# An antibody Fv against a Duganella peptide

The target is a putative modified peptide from an unclassified Duganella, possibly a single domain of it.

Target sequence: MNLPSHSSDAVNVLLDKLANDDDFRAKLLAQPAETLAGIGINAGAGDIPDLRTLPSKEVVQANRVAMQEKLGSPVAMALFLLAGTV

Starting Fv, numbered sequentially along each chain: VH: QVQLQQSGAELVRPGTSVKVSCKASGYTFTKLLLEWIKQRPGQGLEWIGVIYPSSGFTNYNEKFRVKATLTADKSSSTAYMQLSSLTSDDSAVYFCARIEHDYWGQGTLVTVSA VL: DIVMTQAAPSVPVTPGESVSISCRSSKSLLFSPDDYLLFWFLQRPGQSPQVLIYRGSNRYSGVPDRFSGSGSGTAFTLRISRVEAEDVGVYYCMQSFDLPFTFGSGTRLEIK

All structures and outcomes here are computed predictions, and none comes from an experiment.

## Light CDR1

The first mutant changes light Phe31 to Tyr and is computed to be favorable. The ring still packs against target Thr53, Leu54, Pro55, Gly84 and Val86, and the backbone still hydrogen-bonds to Ser56. New hydrogen bonds to the side chain and backbone of Thr53 suggest that the added hydroxyl explains the gain. This mutant becomes the reference, the best design so far, on which further substitutions are made. Throughout, binder residues are marked heavy or light, and unmarked residues are the target's.

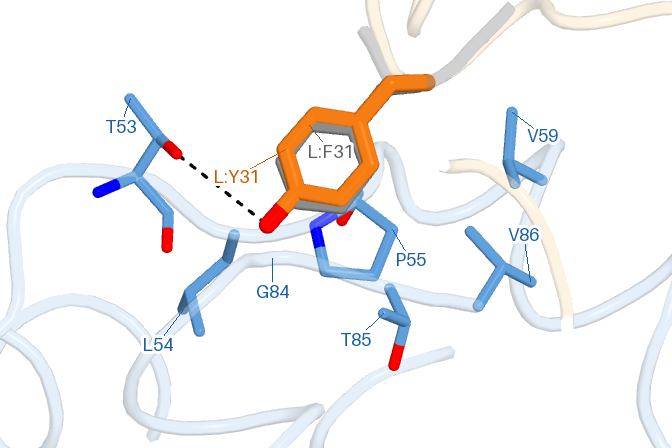
Light Phe31 to Tyr beside target Thr53, Pro55 and Val86, with the old side chain gray, the new one orange and target residues blue. Dashes in these pictures mark polar contacts in a single prediction; the description keeps to bonds found in a majority of the models.

## Heavy CDR1 and CDR2

Changing heavy Leu33 to Ala is computed to be strongly unfavorable. Leucine packs on Leu79 and Leu82 of a target helix, whereas alanine makes no lasting contact and the pose shifts. A methyl group is probably too short to reach this hydrophobic surface.

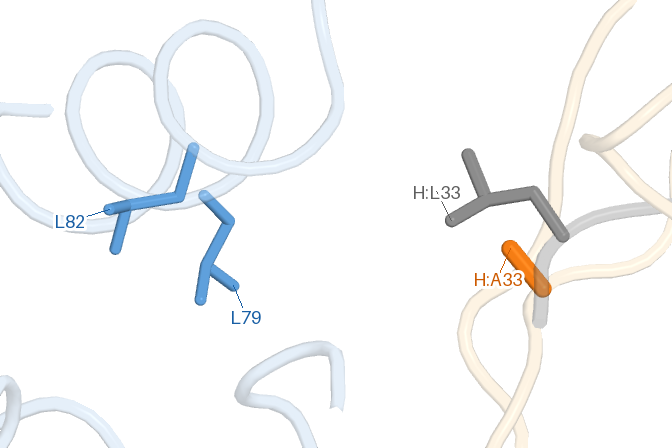
Heavy Leu33 to Ala, with target Leu79 and Leu82.

Heavy Leu33 to Phe is computed to be about neutral. In a shifted pose, the ring keeps Leu79 and trades Leu82 for Phe80 and Ala83. The position seems to need hydrophobic bulk without demanding one shape. The reference keeps leucine.

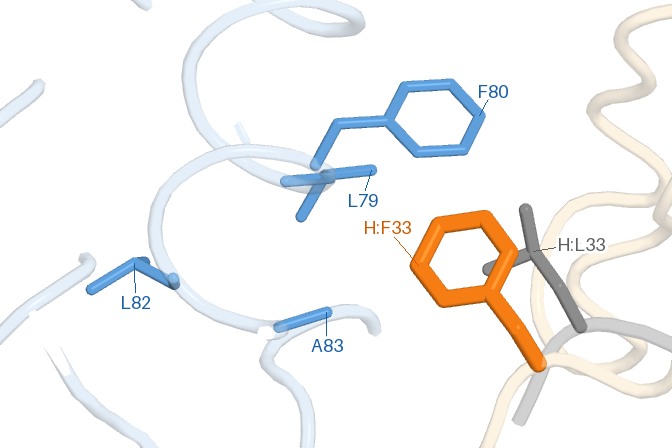
Heavy Leu33 to Phe, with target Leu79, Phe80, Leu82 and Ala83.

For heavy Tyr52 to Asn, the computed effect is strongly unfavorable. Tyrosine lies against Met1 and Leu82, and a small polar amide is likely a poor partner for these nonpolar side chains. The mutant has no reliable pose in which to check this.

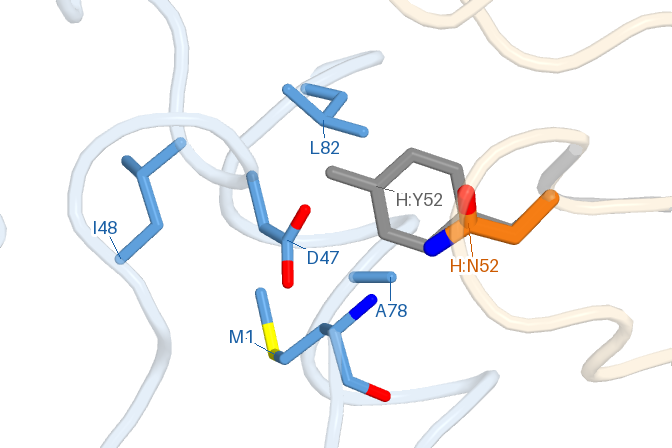
Heavy Tyr52 to Asn, laid onto the reference pose, with target Met1, Ala78 and Leu82.

Replacing heavy Val50 with Phe is computed to be strongly unfavorable. Valine only grazes Val75 and Leu79, while phenylalanine packs on Leu79. The contacts do not explain the loss, though the ring may be too large for this site.

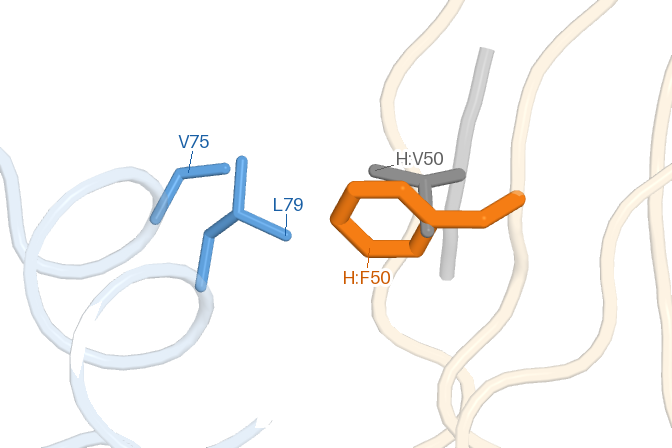
Heavy Val50 to Phe, with target Val75 and Leu79.

## Light CDR1 and heavy CDR2

Light Tyr31 to Val is computed to be strongly unfavorable, and the complex cannot be placed with confidence. Valine has neither the hydroxyl to bond with Thr53 nor the broad ring that spans Pro55 and the target's C-terminal residues, which probably accounts for the result.

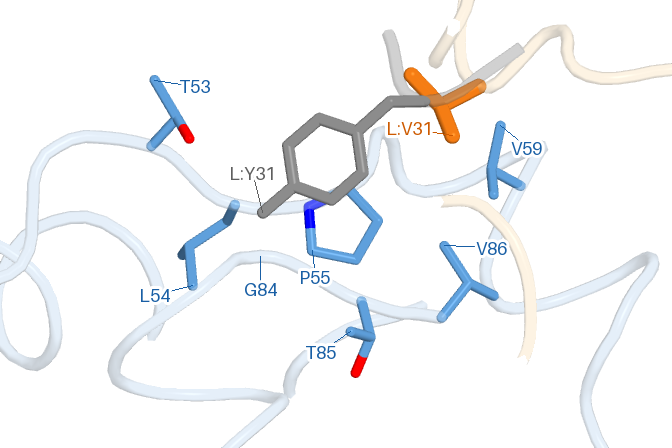
Light Tyr31 to Val, laid onto the reference pose, with target Thr53, Pro55 and Val86.

The computed outcome of heavy Ser54 to Glu is strongly unfavorable. Serine hydrogen-bonds to the backbone of Met1. Glutamate finds no stable partner, the pose shifts, and heavy Tyr52 leaves Met1 and Leu82. A long, charged side chain appears ill suited to replacing this short hydrogen-bond donor.

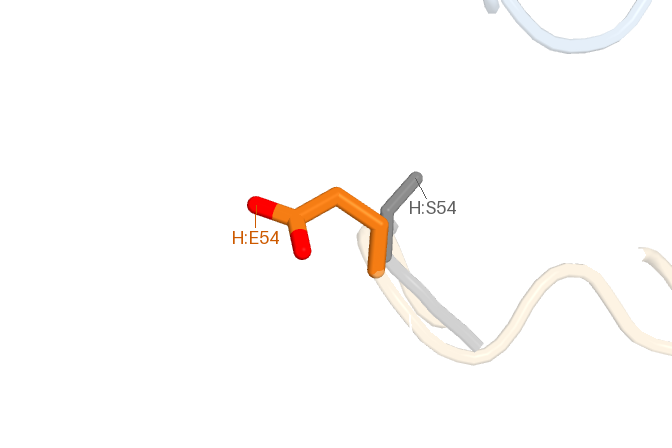
Heavy Ser54 to Glu, with the old binder laid onto the new pose and no target residue near enough to draw.

## Light CDR3 and other loops

A mutant combining heavy Tyr52 to Phe, light Tyr31 to Phe, light Phe97 to Glu and light Asp98 to Glu is computed to be strongly unfavorable. Its pose is uncertain. It removes the hydroxyl near Thr53, puts a charge where a ring packed on Val86, and lengthens the acid that paired with Lys70. Their separate effects cannot be told apart.

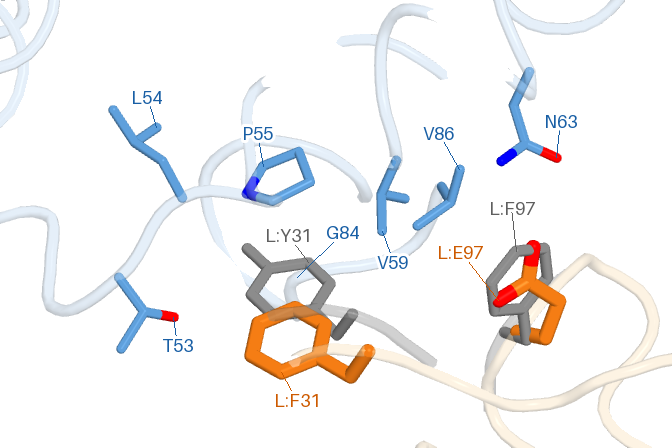
Light Tyr31 to Phe and light Phe97 to Glu, laid onto the reference pose, with target Thr53, Pro55 and Val86.

Light Ser96 to Arg is computed to be unfavorable. Serine only brushes Thr85, and arginine does little more at Gly84 and Thr85. The pose shifts, drawing heavy Leu33 and heavy Tyr52 off Leu82, so the larger side chain may disturb the fit without adding a useful contact.

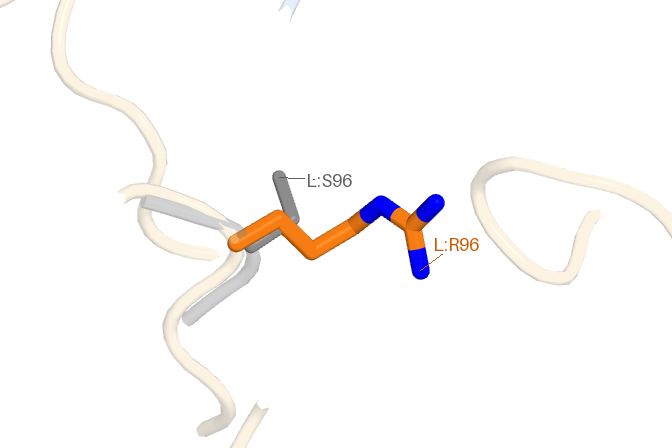
Light Ser96 to Arg, with no target residue near enough to draw.

Together, heavy Phe57 to Ile, heavy Thr58 to Val, light Ser96 to Asp and light Phe97 to Trp are computed to be strongly unfavorable. No dependable pose emerges. The reference rings at heavy 57 and light 97 pack on Met1 and Pro74 and on Val86, respectively, while the other two residues lightly touch Val75 and Thr85. Any of the substitutions could be responsible.

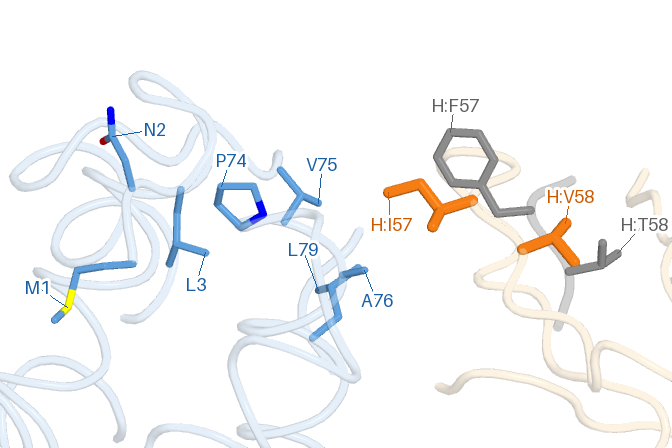
Heavy Phe57 to Ile and heavy Thr58 to Val, with target Met1, Pro74 and Val75.

## Light CDR1 near the target's C-terminus

Exchanging light Leu37 for Gln is computed to be favorable. Leucine skims Gly84, Thr85 and Val86, whereas glutamine packs on Gly84, where exposed backbone may suit a polar neighbor. The pose also shifts: heavy Leu33 moves from Leu82 to Phe80, and heavy Tyr52 from Met1 and Leu82 to Val75 and Leu79. The gain may therefore be partly indirect. This mutant becomes the reference.

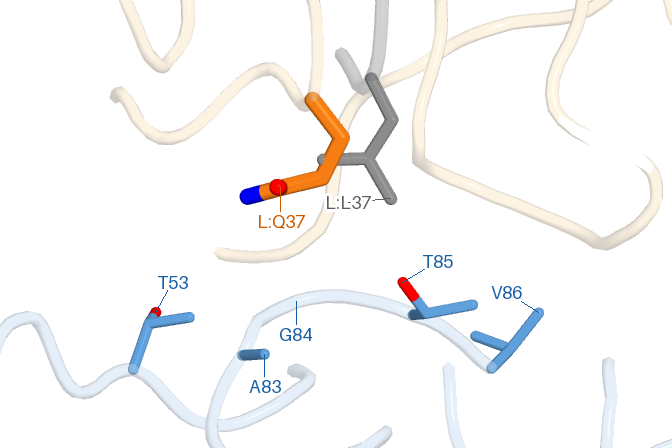
Light Leu37 to Gln, with target Gly84, Thr85 and Val86.

Light Ser32 to Pro is computed to be strongly unfavorable. Serine rests against Ser56, but the mutant adopts a different pose, with a backbone hydrogen bond from the proline to Asp9. Proline restricts the backbone and may distort the loop that presents light Tyr31.

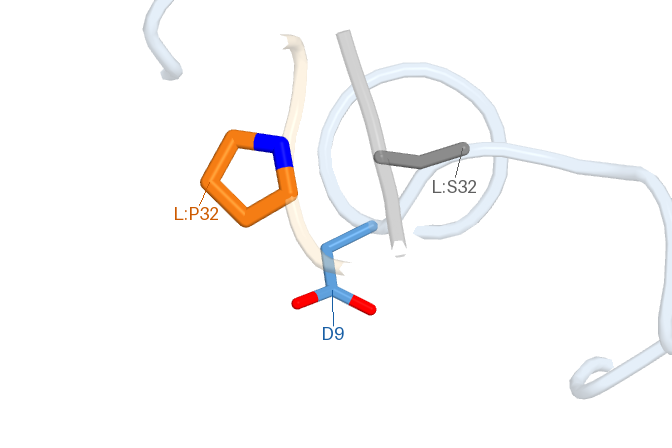
Light Ser32 to Pro, with the old binder laid onto the new pose and target Asp9.

## The heavy chain loops

The combination of heavy Thr28 to Ser, heavy Lys31 to Arg, heavy Tyr52 to Leu and heavy Glu100 to Gln is computed to be favorable. Heavy Gln100 keeps the packing on Pro49 and the hydrogen bond to the Asp50 backbone, but no longer holds a negative charge beside Asp50. Heavy Leu52 packs on Asp47 and Leu79, and the hydrogen bond to Asp47 passes from the tyrosine to heavy Ser54. Heavy Arg31 touches Gly46 and Asp47 more loosely than lysine did, and heavy 28 makes no lasting contact in either form.

Relief of charge repulsion is a plausible cause, but no mutant isolates it. All four substitutions enter the reference.

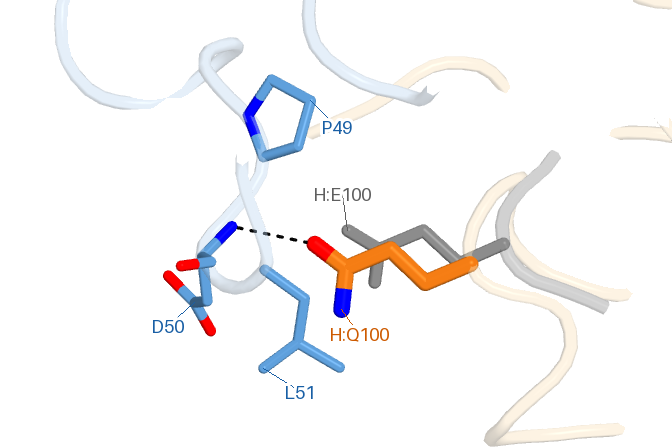
Heavy Glu100 to Gln, with target Pro49, Asp50 and Leu51.

Enlarging heavy Phe57 to Trp is computed to be about neutral. Tryptophan keeps the contacts with Leu71, Ser73 and Ala76, reaches Phe80 and hydrogen-bonds to the Leu71 backbone. Heavy Asn59 loses its contact with Leu71, which may offset these additions. Phenylalanine stays.

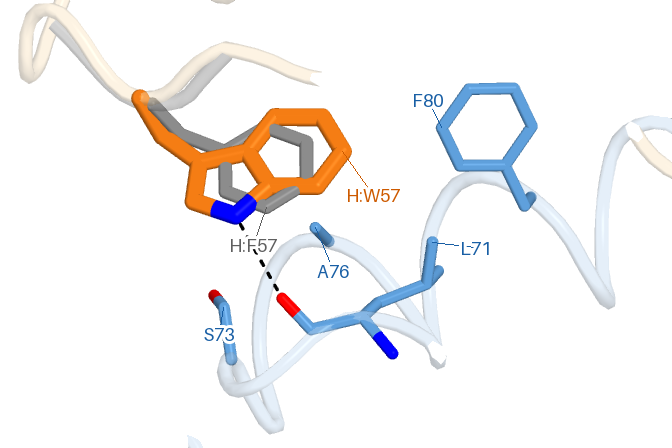
Heavy Phe57 to Trp, with target Leu71, Ser73, Ala76 and Phe80.

## Heavy CDR3 and the light chain loops

A mutant carrying heavy Gln100 to Pro, light Tyr31 to Phe, light Gln37 to Leu and light Ser96 to Gly is computed to be strongly unfavorable. Proline loses Pro49 and Asp50. Phenylalanine lacks the hydrogen bond that light Tyr31 now makes to the Leu81 backbone, and leucine only skims Gly84. Glycine retains the backbone hydrogen bond to Thr85. The pose shifts, and heavy Leu33 and heavy Val50 leave Phe80. Two earlier gains are reversed here, but the loss cannot be apportioned.

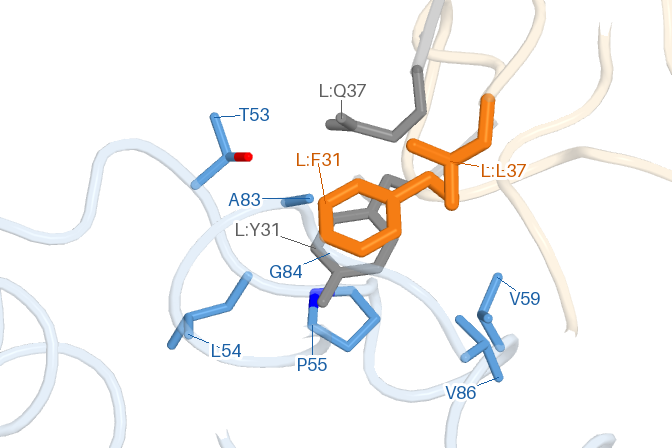
Light Tyr31 to Phe and light Gln37 to Leu, with target Thr53, Pro55, Gly84 and Val86.

Light Phe97 to Val is computed to be unfavorable. The backbone hydrogen bond to Val86 survives, but packing on Val59 and Val86 disappears, and light Asp98 also stops packing on Val86. The ring evidently contributes something that backbone pairing alone cannot.

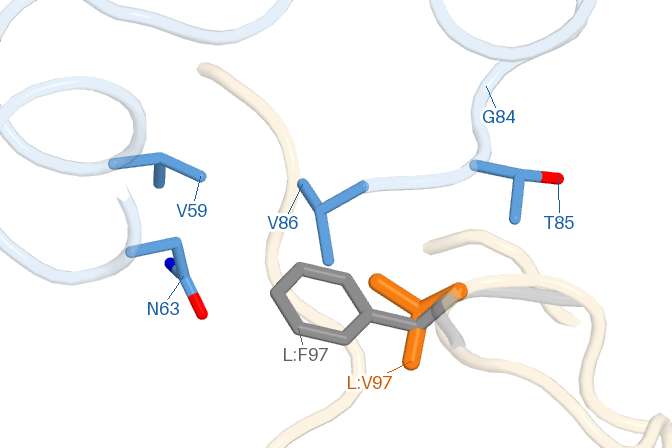
Light Phe97 to Val, with target Val59, Asn63 and Val86.

With light Tyr31 changed to Ser, the computed effect is unfavorable. Serine keeps Pro55 and the backbone bond to Ser56, but loses the packing on Thr53, Leu54 and Gly84 through Val86, along with the bond to Leu81. The hydroxyl seems useful when a ring carries it into the site.

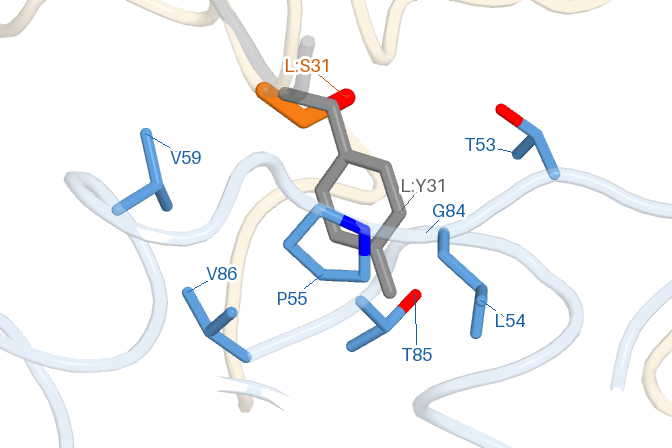
Light Tyr31 to Ser, with target Thr53, Pro55, Gly84 and Val86.

Combining heavy Gln100 to Val, light Leu30 to Glu, light Tyr31 to Glu and light Asp98 to Leu is computed to be strongly unfavorable. No trustworthy pose results. The mutant puts acids near the nonpolar Val59 and Pro55, removes the acid that paired with Lys70, and replaces the glutamine beside Asp50. Each could contribute.

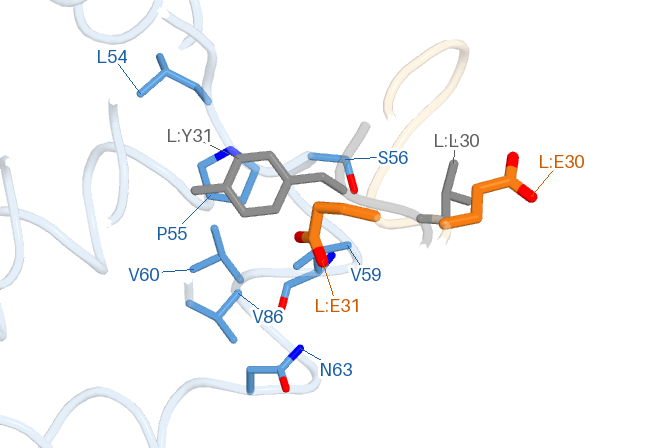
Light Tyr31 to Glu and light Leu30 to Glu, laid onto the reference pose, with target Pro55, Ser56 and Val59.

## What the target asks of a binder

The best design carries light Tyr31 and Gln37 with heavy Ser28, Arg31, Leu52 and Gln100. It is computed to be far more favorable than the starting Fv, and its interface is predicted with confidence.

Final Fv: VH: QVQLQQSGAELVRPGTSVKVSCKASGYSFTRLLLEWIKQRPGQGLEWIGVILPSSGFTNYNEKFRVKATLTADKSSSTAYMQLSSLTSDDSAVYFCARIQHDYWGQGTLVTVSA VL: DIVMTQAAPSVPVTPGESVSISCRSSKSLLYSPDDYQLFWFLQRPGQSPQVLIYRGSNRYSGVPDRFSGSGSGTAFTLRISRVEAEDVGVYYCMQSFDLPFTFGSGTRLEIK

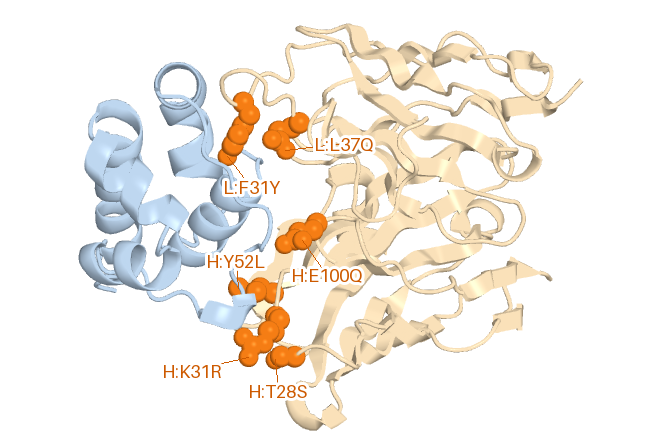
The final complex, with the target pale blue, the binder pale orange and side chains that differ from the start as orange spheres.

On the light chain, the predictions favor tyrosine at 31, packed between the Thr53 to Pro55 loop and the target's C-terminus, with its hydroxyl available for hydrogen bonding. They also favor glutamine at light 37 against Gly84, phenylalanine at light 97 against Val59 and Val86, and serine at light 32 and 96. Light Asp98 keeps a salt bridge with Lys70, although it is never tested alone.

On the heavy chain, they favor hydrophobic cover for Leu79 and Phe80, with leucine or phenylalanine at 33, compact valine at 50 and a sizeable residue such as leucine at 52. Either phenylalanine or tryptophan serves at heavy 57 beside Leu71. Near the acidic Asp47 and Asp50, the best design uses neutral hydrogen-bonding residues, heavy Ser54 and heavy Gln100, the latter supported only as part of a group.

The predictions argue against small side chains at light 31, light 97 and heavy 33, and against asparagine at heavy 52. They also disfavor a ring at heavy 50, arginine at light 96, glutamate at heavy 54 and proline at light 32.